The starting design is a nanobody modelled against shikimate kinase from Schaalia, with all three CDRs on the enzyme.

Target sequence: MLTEDSSAVLPQPARSVILIGASATGKTSVGRDLAAQLLVDFLDLDDLVEEALGASMDALVIDDHPELVPTQERLACELLRQERLSADGGAVIALSPSVSIMPTVLGAVREARENGHLVVELYASMSEIARRTGLNAPRAVALGAPRAILARLMEQMRQIHGDVAQVSVDTVGRSTDIISQEVRNSL

Starting nanobody: QVQLVESGGGLVQAGASLRLSCAASGSTSDFPGSIMGWYRQAPGKQRELVAAISIGFDITNYADSVKGRFTISRDRAKNMVYLQMNSLKPEDTAVYYCNFFLFYDTIGKESWGQGTQVTVSS

The two are predicted to dock like this:
């Protein structure tokens, strides 16, 4: 039998970083920068979905592609499998906001947290997100009602993200490198 | 593309009730955080919100003119949104449109039904 000490000296499991949070909070840019600093892969769920379905996310959403939602759920769960998250080196993974609150995916994020991986929420004020996403566009403003429900919806989504995250980072007025450093300091 | 089909409109007398239905179809019609709603447009007036409901959270919003009389609800299994309209008034006469607002990260897109006429006579 190999000695117990030889088995106990195995390298510590890799620790992955899972970025969640509202649209336009910089998950992609922060994620790429952080992954470069940590010398690990950056995996963006939307990029993987686009690759799997052979079309841009804009096209998939606008055209209502029948495999979009099943593919999002499947790939998100695959990215979050413990064997993948613990693989040598780890990874930085960015999840889209709507997918990260699907019950199956949210459960996988919680499991990843329980297994020692870092779940980080990037957030911004709702007025800043509305500005960045164009929700203040004349059409949306002229109708009025989606804005009021969107505000309450975004608040609830932020509650869900904040409850599962170990660290929440305000992105307003801060550069990518400063945000990345704050995330790295939490490892 | 999300498709919306309204039904349930008609001619009724003041004080009556109607129930409008909107069937949504398409893979993105059930995205969490999207919004479905009812808007109405009377002749010569701008289209206005009547009621809206979020997908997945059941957060509702109503125009002041319909609070207490109209109720929006959703049947997730059938992917239907309903507008129960009670105590109808002649002022409620309009074409009623179902709306779906898709909010997916940085993408926002609306889909509209073709509308259903509601006429309330005195």
């Amino acid at each position: 039998m190999l000695t117990e000490d030889s088995s106990a000296v195995l390298p510590q499991p890799a620790r992955s970083v899972i970025l969640i949070g509202a649209s336009a909070t910089g998950k992609t840019s922060v994620g790429r920068d952080l992954a470069a600093q940590l010398l690990v892969d950056f995996l963006d769920l939307d990029d993987l979905v686009e690759e799997a379905l052979g079309a841009s996310m804009d096209a998939l959403v606008i055209d209502d592609h029948p495999e979009l939602v099943p593919t999002q759920e499947r790939l998100a769960c695959e990215l979050l499998r413990q064997e993948r998250l613990s693989a040598d080196g780890g990874a930085v993974i960015a999840l889209s906001p709507s997918v990260s609150i699907m019950p199956t995916v949210l459960g996988a994020v919680r499991e990843a947290r329980e297994n020692g991986h870092l779940v980080v929420e990037l957030y911004a004020s709702m007025s800043e997100i509305a500005r960045r996403t164009g929700l203040n566009a004349p059409r949306a403003v002229a109708l009025g009602a989606p804005r009021a429900i969107l505000a309450r919806l975004m608040e609830q989504m932020r509650q869900i993200h904040g409850d599962v995250a170990q660290v929440s980072v305000d992105t307003v007025g801060r550069s990518t490198d400063i945000i990345s450093q704050e995330v790295r300091n939490s490892l | 593309q999300v498709q919306l089909v309204e039904s349930g409109g008609g001619l009724v007398q003041a004080g009556a009730s109607l129930r409008l239905s909107c069937a949504a179809s398409g893979s993105t019609s059930d995205f969490p955080g999207s919004i479905m709603g009812w808007y109405r447009q009377a002749p010569g007036k701008q289209r206005e919100l009547v009621a809206a409901i979020s997908i997945g959270f059941d957060i509702t919003n109503y125009a002041d003119s319909v609070k207490g009389r109209f109720t929006i609800s959703r049947d997730r299994a059938k992917n239907m949104v309903y507008l129960q309209m009670n105590s109808l008034k002649p002022e409620d006469t309009a074409v009623y449109y179902c709306n779906f607002f898709l909010f997916y990260d940085t993408i926002g897109k609306e889909s509209w039904g073709q509308g259903t006429q509601v006429t309330v006579s005195s």

Numbering runs sequentially along each chain, not by an antibody scheme. All structures and binding effects here come from structure prediction, not from experiments.

The binder's CDR1 hydrogen-bonds to the target loop around Asp64, while CDR2 lies along the target helix bearing Ile149, Leu153 and Ile160. CDR3 reaches between them, meeting both nonpolar target residues such as Val61 and Leu135 and polar ones such as Ser23, Asp46 and Gln72. This design is the first running best.

## Variant 1: S27V, F31S, I107V

Binder Ser27 hydrogen-bonds to target Asp64 and His65, Phe31 rests on target Val69, and Ile107 on target Asp58 and Val61. With the three swaps, predicted affinity falls. Val27 only grazes the target loop and Ser31 loses Val69, whereas Val107 keeps its partners. The CDR1 losses are the likelier cause, and the starting design stays.

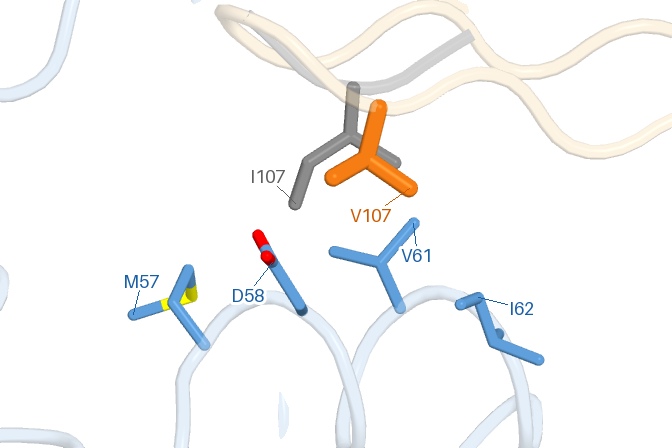
I107V beside target Met57, Asp58, Val61 and Ile62, with the old side chain gray, the new one orange and target residues blue. Dashes in these pictures mark polar contacts in a single prediction; a bond that most other predictions lack is treated as absent in the text.

## Variant 2: P32V, K109A

Binder Pro32 touches target Ile101 and Met102, and Lys109 lies against target Ile62. The pair is predicted to improve binding greatly and becomes the running best. Val32 keeps Ile101, Ala109 merely brushes target Val61, and binder Phe103 gains target Met126 and Leu153. Removing a rigid proline and a long lysine may let the loops settle, though neither swap is isolated.

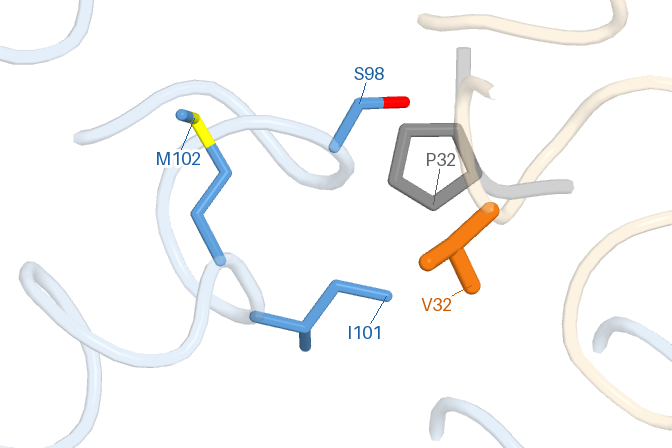
P32V with target Ser98, Ile101 and Met102.

## Variant 3: F57H, L102D, D105N

Binder Phe57 covers target Leu153, Gln156, Met157 and Ile160; Leu102 meets target Val61, and Asp105 target Ser23 and Pro97. The set is computed to be strongly unfavorable. Asn105 adds hydrogen bonds to target Ser98, but His57 loses Leu153 and Met157, and Asp102 makes no lasting contact. The lost hydrophobic burial probably outweighs the polar gain.

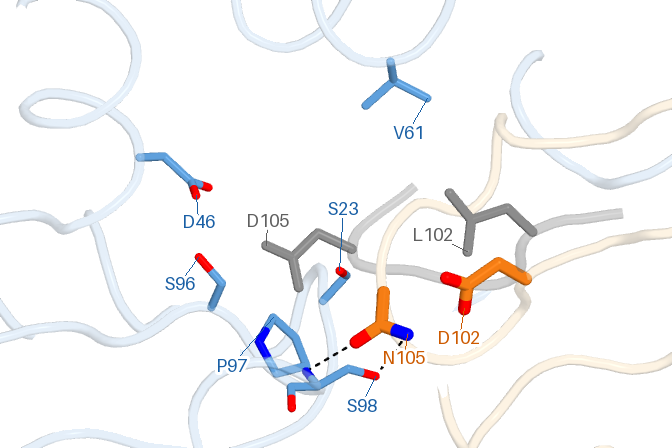
D105N and L102D among target Ser23, Asp46, Val61, Pro97 and Ser98.

## Variant 4: L102H, D105N

Again binder Leu102 starts on target Val61, and Asp105 on target Ser23 and Pro97. Predicted affinity decreases. His102 still reaches Val61 and Asn105 hydrogen-bonds to target Ser23 and Asp46, but binder Phe103 gives up target Met126 and Leu153. A polar ring may suit valine less well than leucine does, although the asparagine could share the blame.

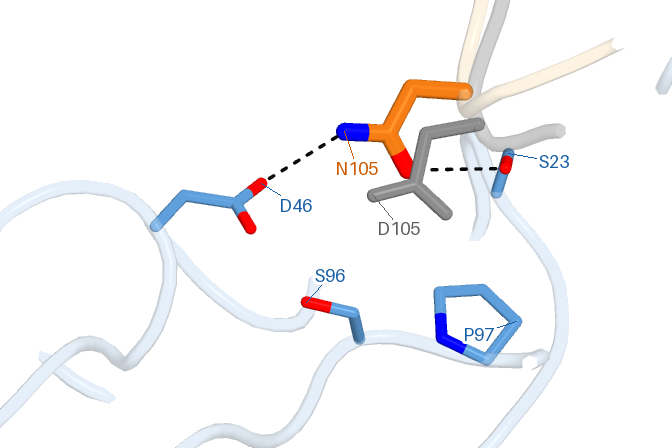
D105N with target Ser23, Asp46, Ser96 and Pro97.

## Variant 5: I53M, A109M

Binder Ile53 and Ala109 make only glancing contact, with target Ile149 and Val61 respectively. Two methionines are predicted to be highly deleterious. Met109 reaches target Ile62, Met53 finds no stable partner, and the nanobody shifts, costing its Ser27 hydrogen bonds to target Asp64 and His65. Bulk at 109 may lever CDR1 out of place, or Met53 may disturb CDR2.

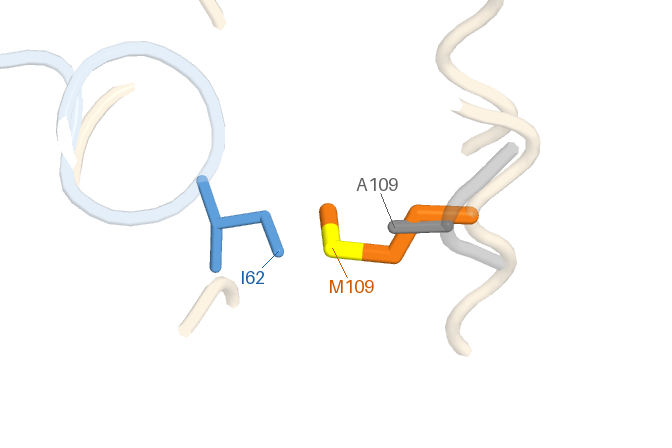
A109M beside target Ile62, with the old binder laid onto the new pose.

## Variant 6: F31N, I35T, A109K

Binder Phe31 touches target Val69 and Ser98, Ile35 sits on target Ile149, Leu150 and Leu153, and Ala109 skims target Val61. Predicted affinity falls steeply. The nanobody can no longer be placed reliably, so there are no new contacts to read. Making two hydrophobic contact residues polar is a plausible cause, as is restoring the lysine.

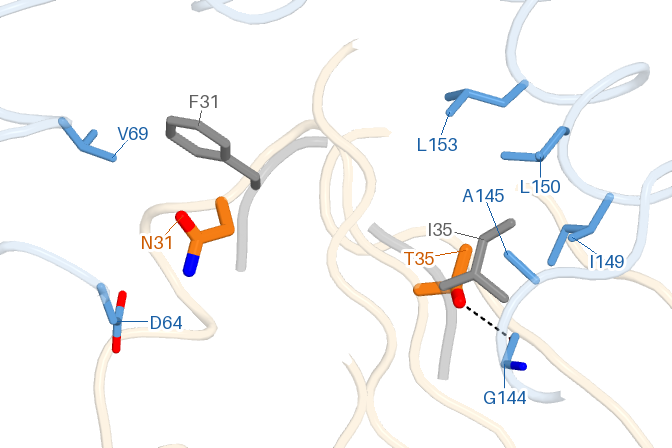
I35T and F31N with target Val69, Ile149, Leu150 and Leu153.

## Variant 7: S29L, F31L, G56A

Binder Ser29 and Gly56 have no regular target partners, while Phe31 lies on target Val69 and Ser98. The swaps are computed to be favorable, and all three carry forward. Leu31 keeps Val69, and binder Val2 and Thr28 settle against target Asp64; Leu29 and Ala56 stay unengaged. The smaller hydrophobe at 31 may seat CDR1 better, though the other two could shape their loops.

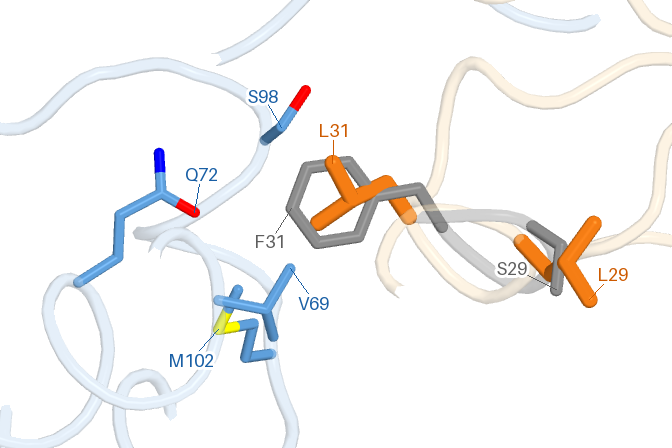
F31L and S29L with target Val69, Gln72, Ser98 and Met102.

## Variant 8: D105E, G108I

Binder Asp105 hydrogen-bonds to target Ser23 near the like charge of target Asp46, and Gly108 scarcely reaches target Ile62. Predicted affinity rises, making this the running best. Glu105, still near Asp46, forms a salt bridge with target Lys27 and a hydrogen bond to the target Ala24 backbone. Ile108 lies against target Leu135. Extra reach at either position could explain the gain.

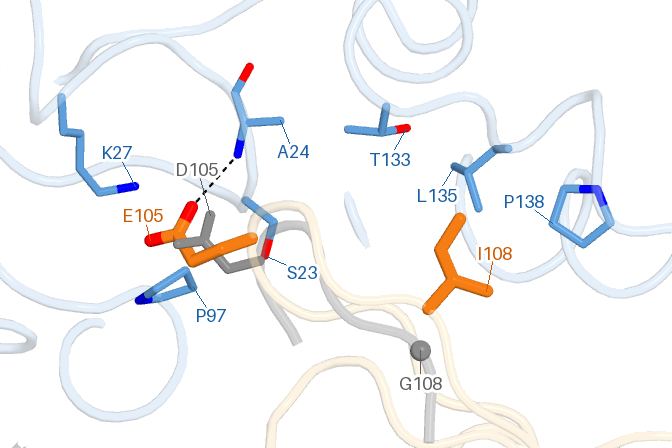
D105E and G108I with target Ser23, Ala24, Lys27 and Leu135.

## Variant 9: L31W, F103I

Binder Leu31 now touches target Val61, Leu68 and Val69, and Phe103 fills a target pocket of Ser23, Ile129, Thr133, Leu135, Leu150 and Met154. The pair is predicted to impair binding. Trp31 adds target Gln72 and Ser98, but Ile103 retains only Thr133. An underfilled pocket is the likeliest reason, since isoleucine lacks the ring's reach.

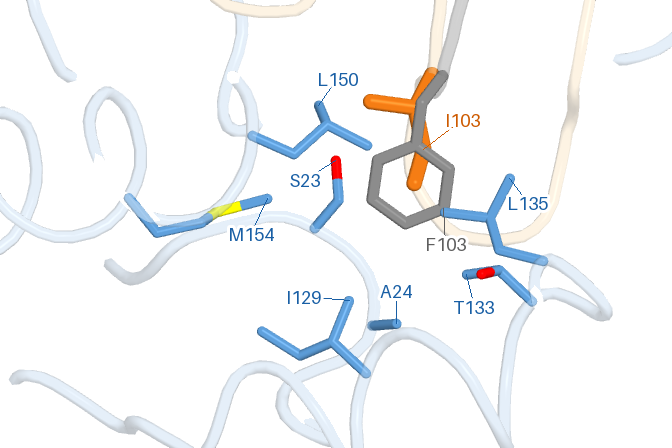
F103I among target Ile129, Thr133, Leu135, Leu150 and Met154.

## Variant 10: A52Y, F101M

Binder Ala52 just grazes target Ile149, and Phe101 spans target Leu135 and Pro146. This variant is computed to be unfavorable. Tyr52 and Met101 both end up on Pro146 alone, and binder Leu31 loses target Val61 and Leu68. Added bulk at 52 or the missing ring at 101 may tip CDR1 away.

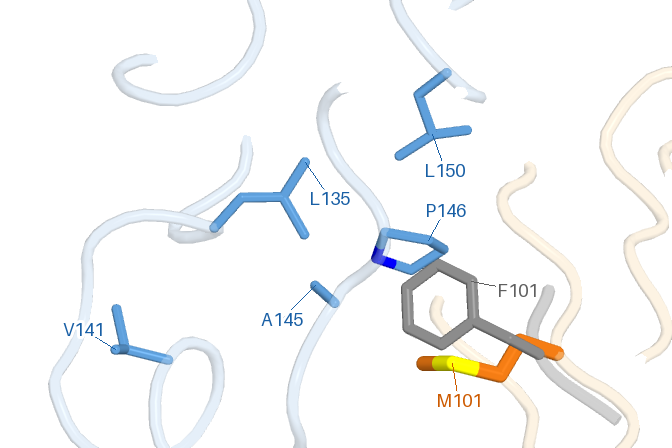
F101M with target Leu135, Val141, Ala145, Pro146 and Leu150.

## Variant 11: T60V, E110L

Binder Thr60 hydrogen-bonds to target Arg152 through its backbone, and Glu110 has no consistent partner. The swaps are predicted to be neutral and are not kept. Val60 preserves the bond, as expected for a main-chain interaction. Leu110 picks up target Leu143, a contact perhaps too peripheral to matter.

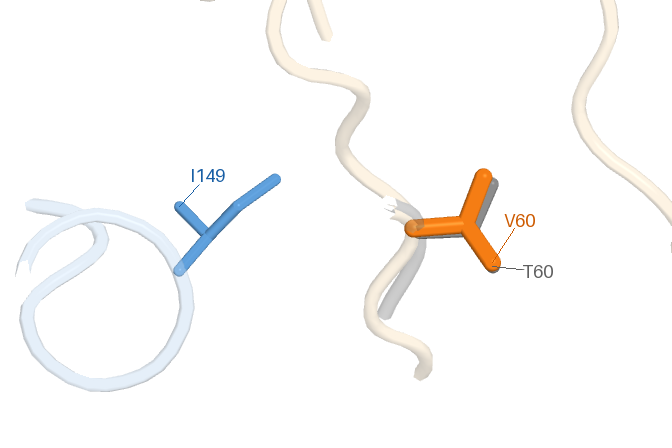
T60V near target Ile149.

## Variant 12: S27Q, Y104R

Binder Ser27 hydrogen-bonds to target Asp64 and His65, and Tyr104 to target Gln72 and Ser96. Predicted affinity decreases sharply. Arg104 trades those bonds for salt bridges with target Asp46 and Asp58, while Gln27 stays against the loop but bonds only through its backbone. Burying charge is costly, and the ion pairs apparently cannot repay the lost hydrogen bonds.

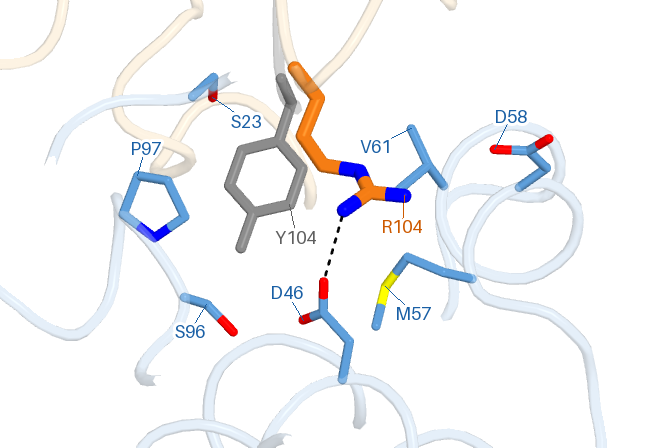
Y104R with target Asp46, Met57, Asp58, Ser96 and Pro97.

## Variant 13: E105Q, I107V

Binder Glu105 engages target Ser23, Ala24 and Lys27, and Ile107 rests on target Met57, Asp58 and Val61. Predicted affinity is essentially unchanged, so the running best stands. Gln105 loses the salt bridge but hydrogen-bonds to target Asp46, and relief of that repulsion may balance the loss. Val107 exchanges Met57 for target Ile62.

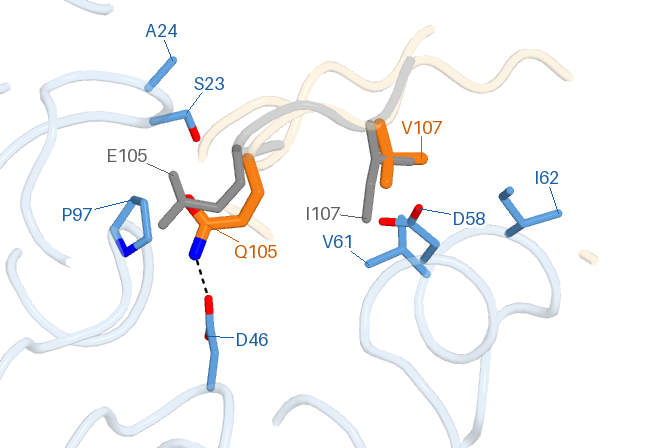
E105Q and I107V with target Ser23, Asp46, Asp58, Val61 and Ile62.

## Variant 14: V32S, I59Y

Binder Val32 nestles among target Pro97, Ser98, Ile101 and Met157, and Ile59 lies on target Arg152 and Leu153. The pair is predicted to be deleterious. Ser32 and Tyr59 add hydrogen bonds to target Ser98 and Gln156 respectively, yet Ser32 loses Pro97 and binder Leu31 loses target Val61 and Leu68. The largely nonpolar site around 32 probably prefers valine.

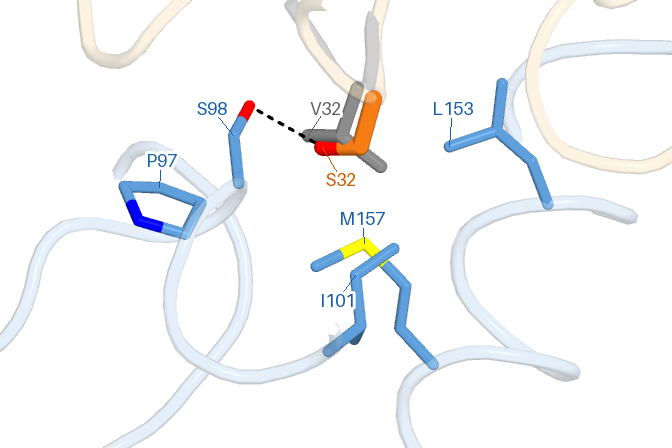
V32S among target Pro97, Ser98, Ile101, Leu153 and Met157.

## Variant 15: T60N, I108G

The backbone of binder Thr60 holds target Arg152, and Ile108 covers target Leu135. Predicted affinity falls. Asn60 keeps the backbone bond, whereas Gly108 loses touch with the target and CDR1 sheds contacts with target Val61. This suggests that Ile108 contributed in variant 8, though it is not isolated here either.

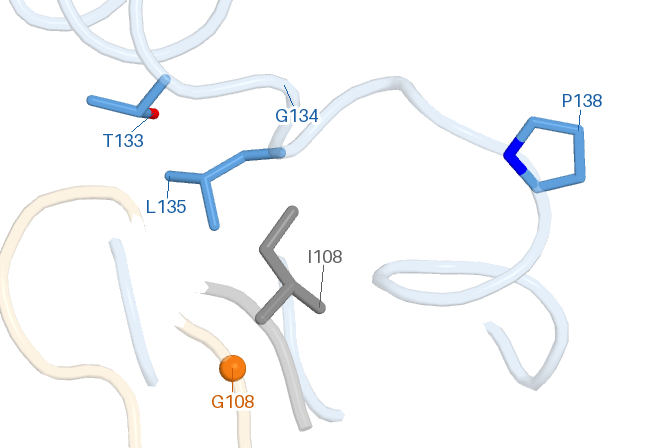
I108G beside target Thr133, Gly134, Leu135 and Pro138.

## Variant 16: F101L, Y104L

Binder Phe101 touches target Leu135 and Pro146, while Tyr104 lies on target Pro97 and bonds to target Gln72 and Ser96. The two leucines are predicted to impair binding severely. Leu101 keeps only Pro146, and Leu104 meets only target Val61. Leucine cannot replace the tyrosine's hydrogen bonds, which is probably much of the cost.

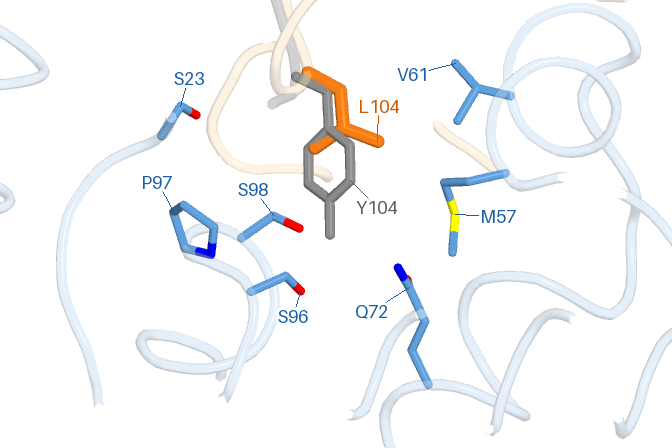
Y104L with target Val61, Gln72, Ser96 and Pro97.

## Variant 17: I35F, Y104H

Binder Ile35 sits on target Pro146, Ile149 and Leu150, and Tyr104 links target Gln72 and Ser96. The combination is computed to be unfavorable. Phe35 exchanges Pro146 for target Leu153, and His104 rests on target Met57 and Val61 without those hydrogen bonds. Histidine is aromatic and polar, but seems too short for the job.

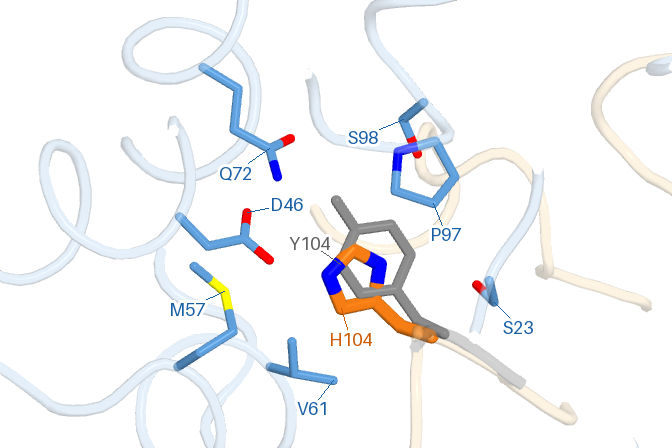
Y104H with target Met57, Val61, Gln72 and Pro97.

## Variant 18: F57P, N99F

Binder Phe57 covers target Ile101, Leu153, Gln156, Met157 and Ile160, while Asn99 makes no persistent contact. Predicted affinity decreases. Pro57 leaves that patch bare, and Phe99 finds target Val141. The new contact presumably cannot make up for the lost ring, and proline may also distort CDR2.

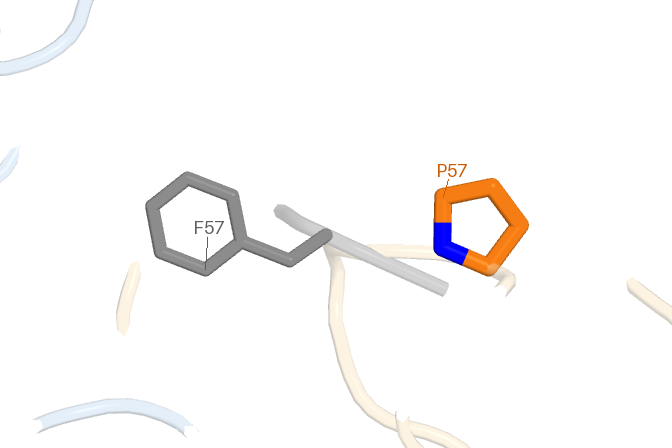
F57P, with the old binder laid onto the new pose and no target residue close enough to draw.

## What the predictions favor

The overall best is variant 8, which carries S29L, F31L, P32V, G56A, D105E, G108I and K109A. Its interface is modelled with confidence, and its predicted affinity is far above that of the start.

Final nanobody: QVQLVESGGGLVQAGASLRLSCAASGSTLDLVGSIMGWYRQAPGKQRELVAAISIAFDITNYADSVKGRFTISRDRAKNMVYLQMNSLKPEDTAVYYCNFFLFYETIIAESWGQGTQVTVSS

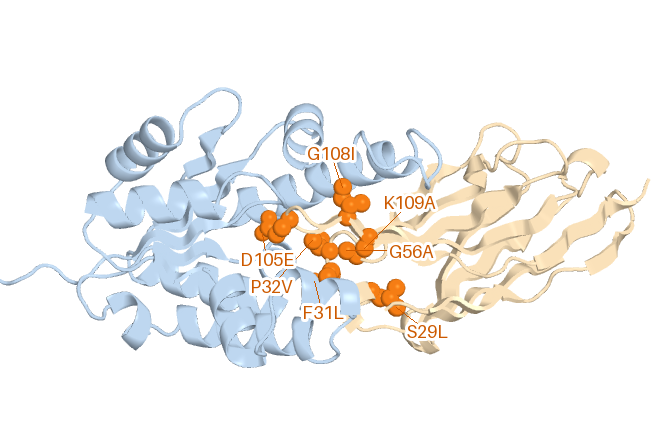
The final complex, with the target pale blue, the binder pale orange and side chains that differ from the start as orange spheres.

Because swaps always came in groups, preferences at single positions are inferences. The predictions favor three aromatic anchors on the binder: Phe57 on the target helix around Leu153, Phe103 in the pocket by target Leu135 and Met154, and Tyr104 bonding to target Gln72 and Ser96. Around them, they favor medium aliphatic side chains at binder positions 31, 32, 35, 102 and 108, and phenylalanine at 101.

Elsewhere on the binder, they favor serine at 27 to bond with the target's Asp64 loop, and a small residue at 109. Position 105 accepts glutamate, which pairs with target Lys27, or glutamine, which bonds to target Asp46. Binder positions 60, 107 and 110 appear more tolerant.

The predictions disfavor replacing the aromatic anchors, making the hydrophobic contacts polar, and placing long side chains at 109. New hydrogen bonds or salt bridges generally fail to raise predicted affinity when they come at the expense of that packing or of Tyr104's bonds.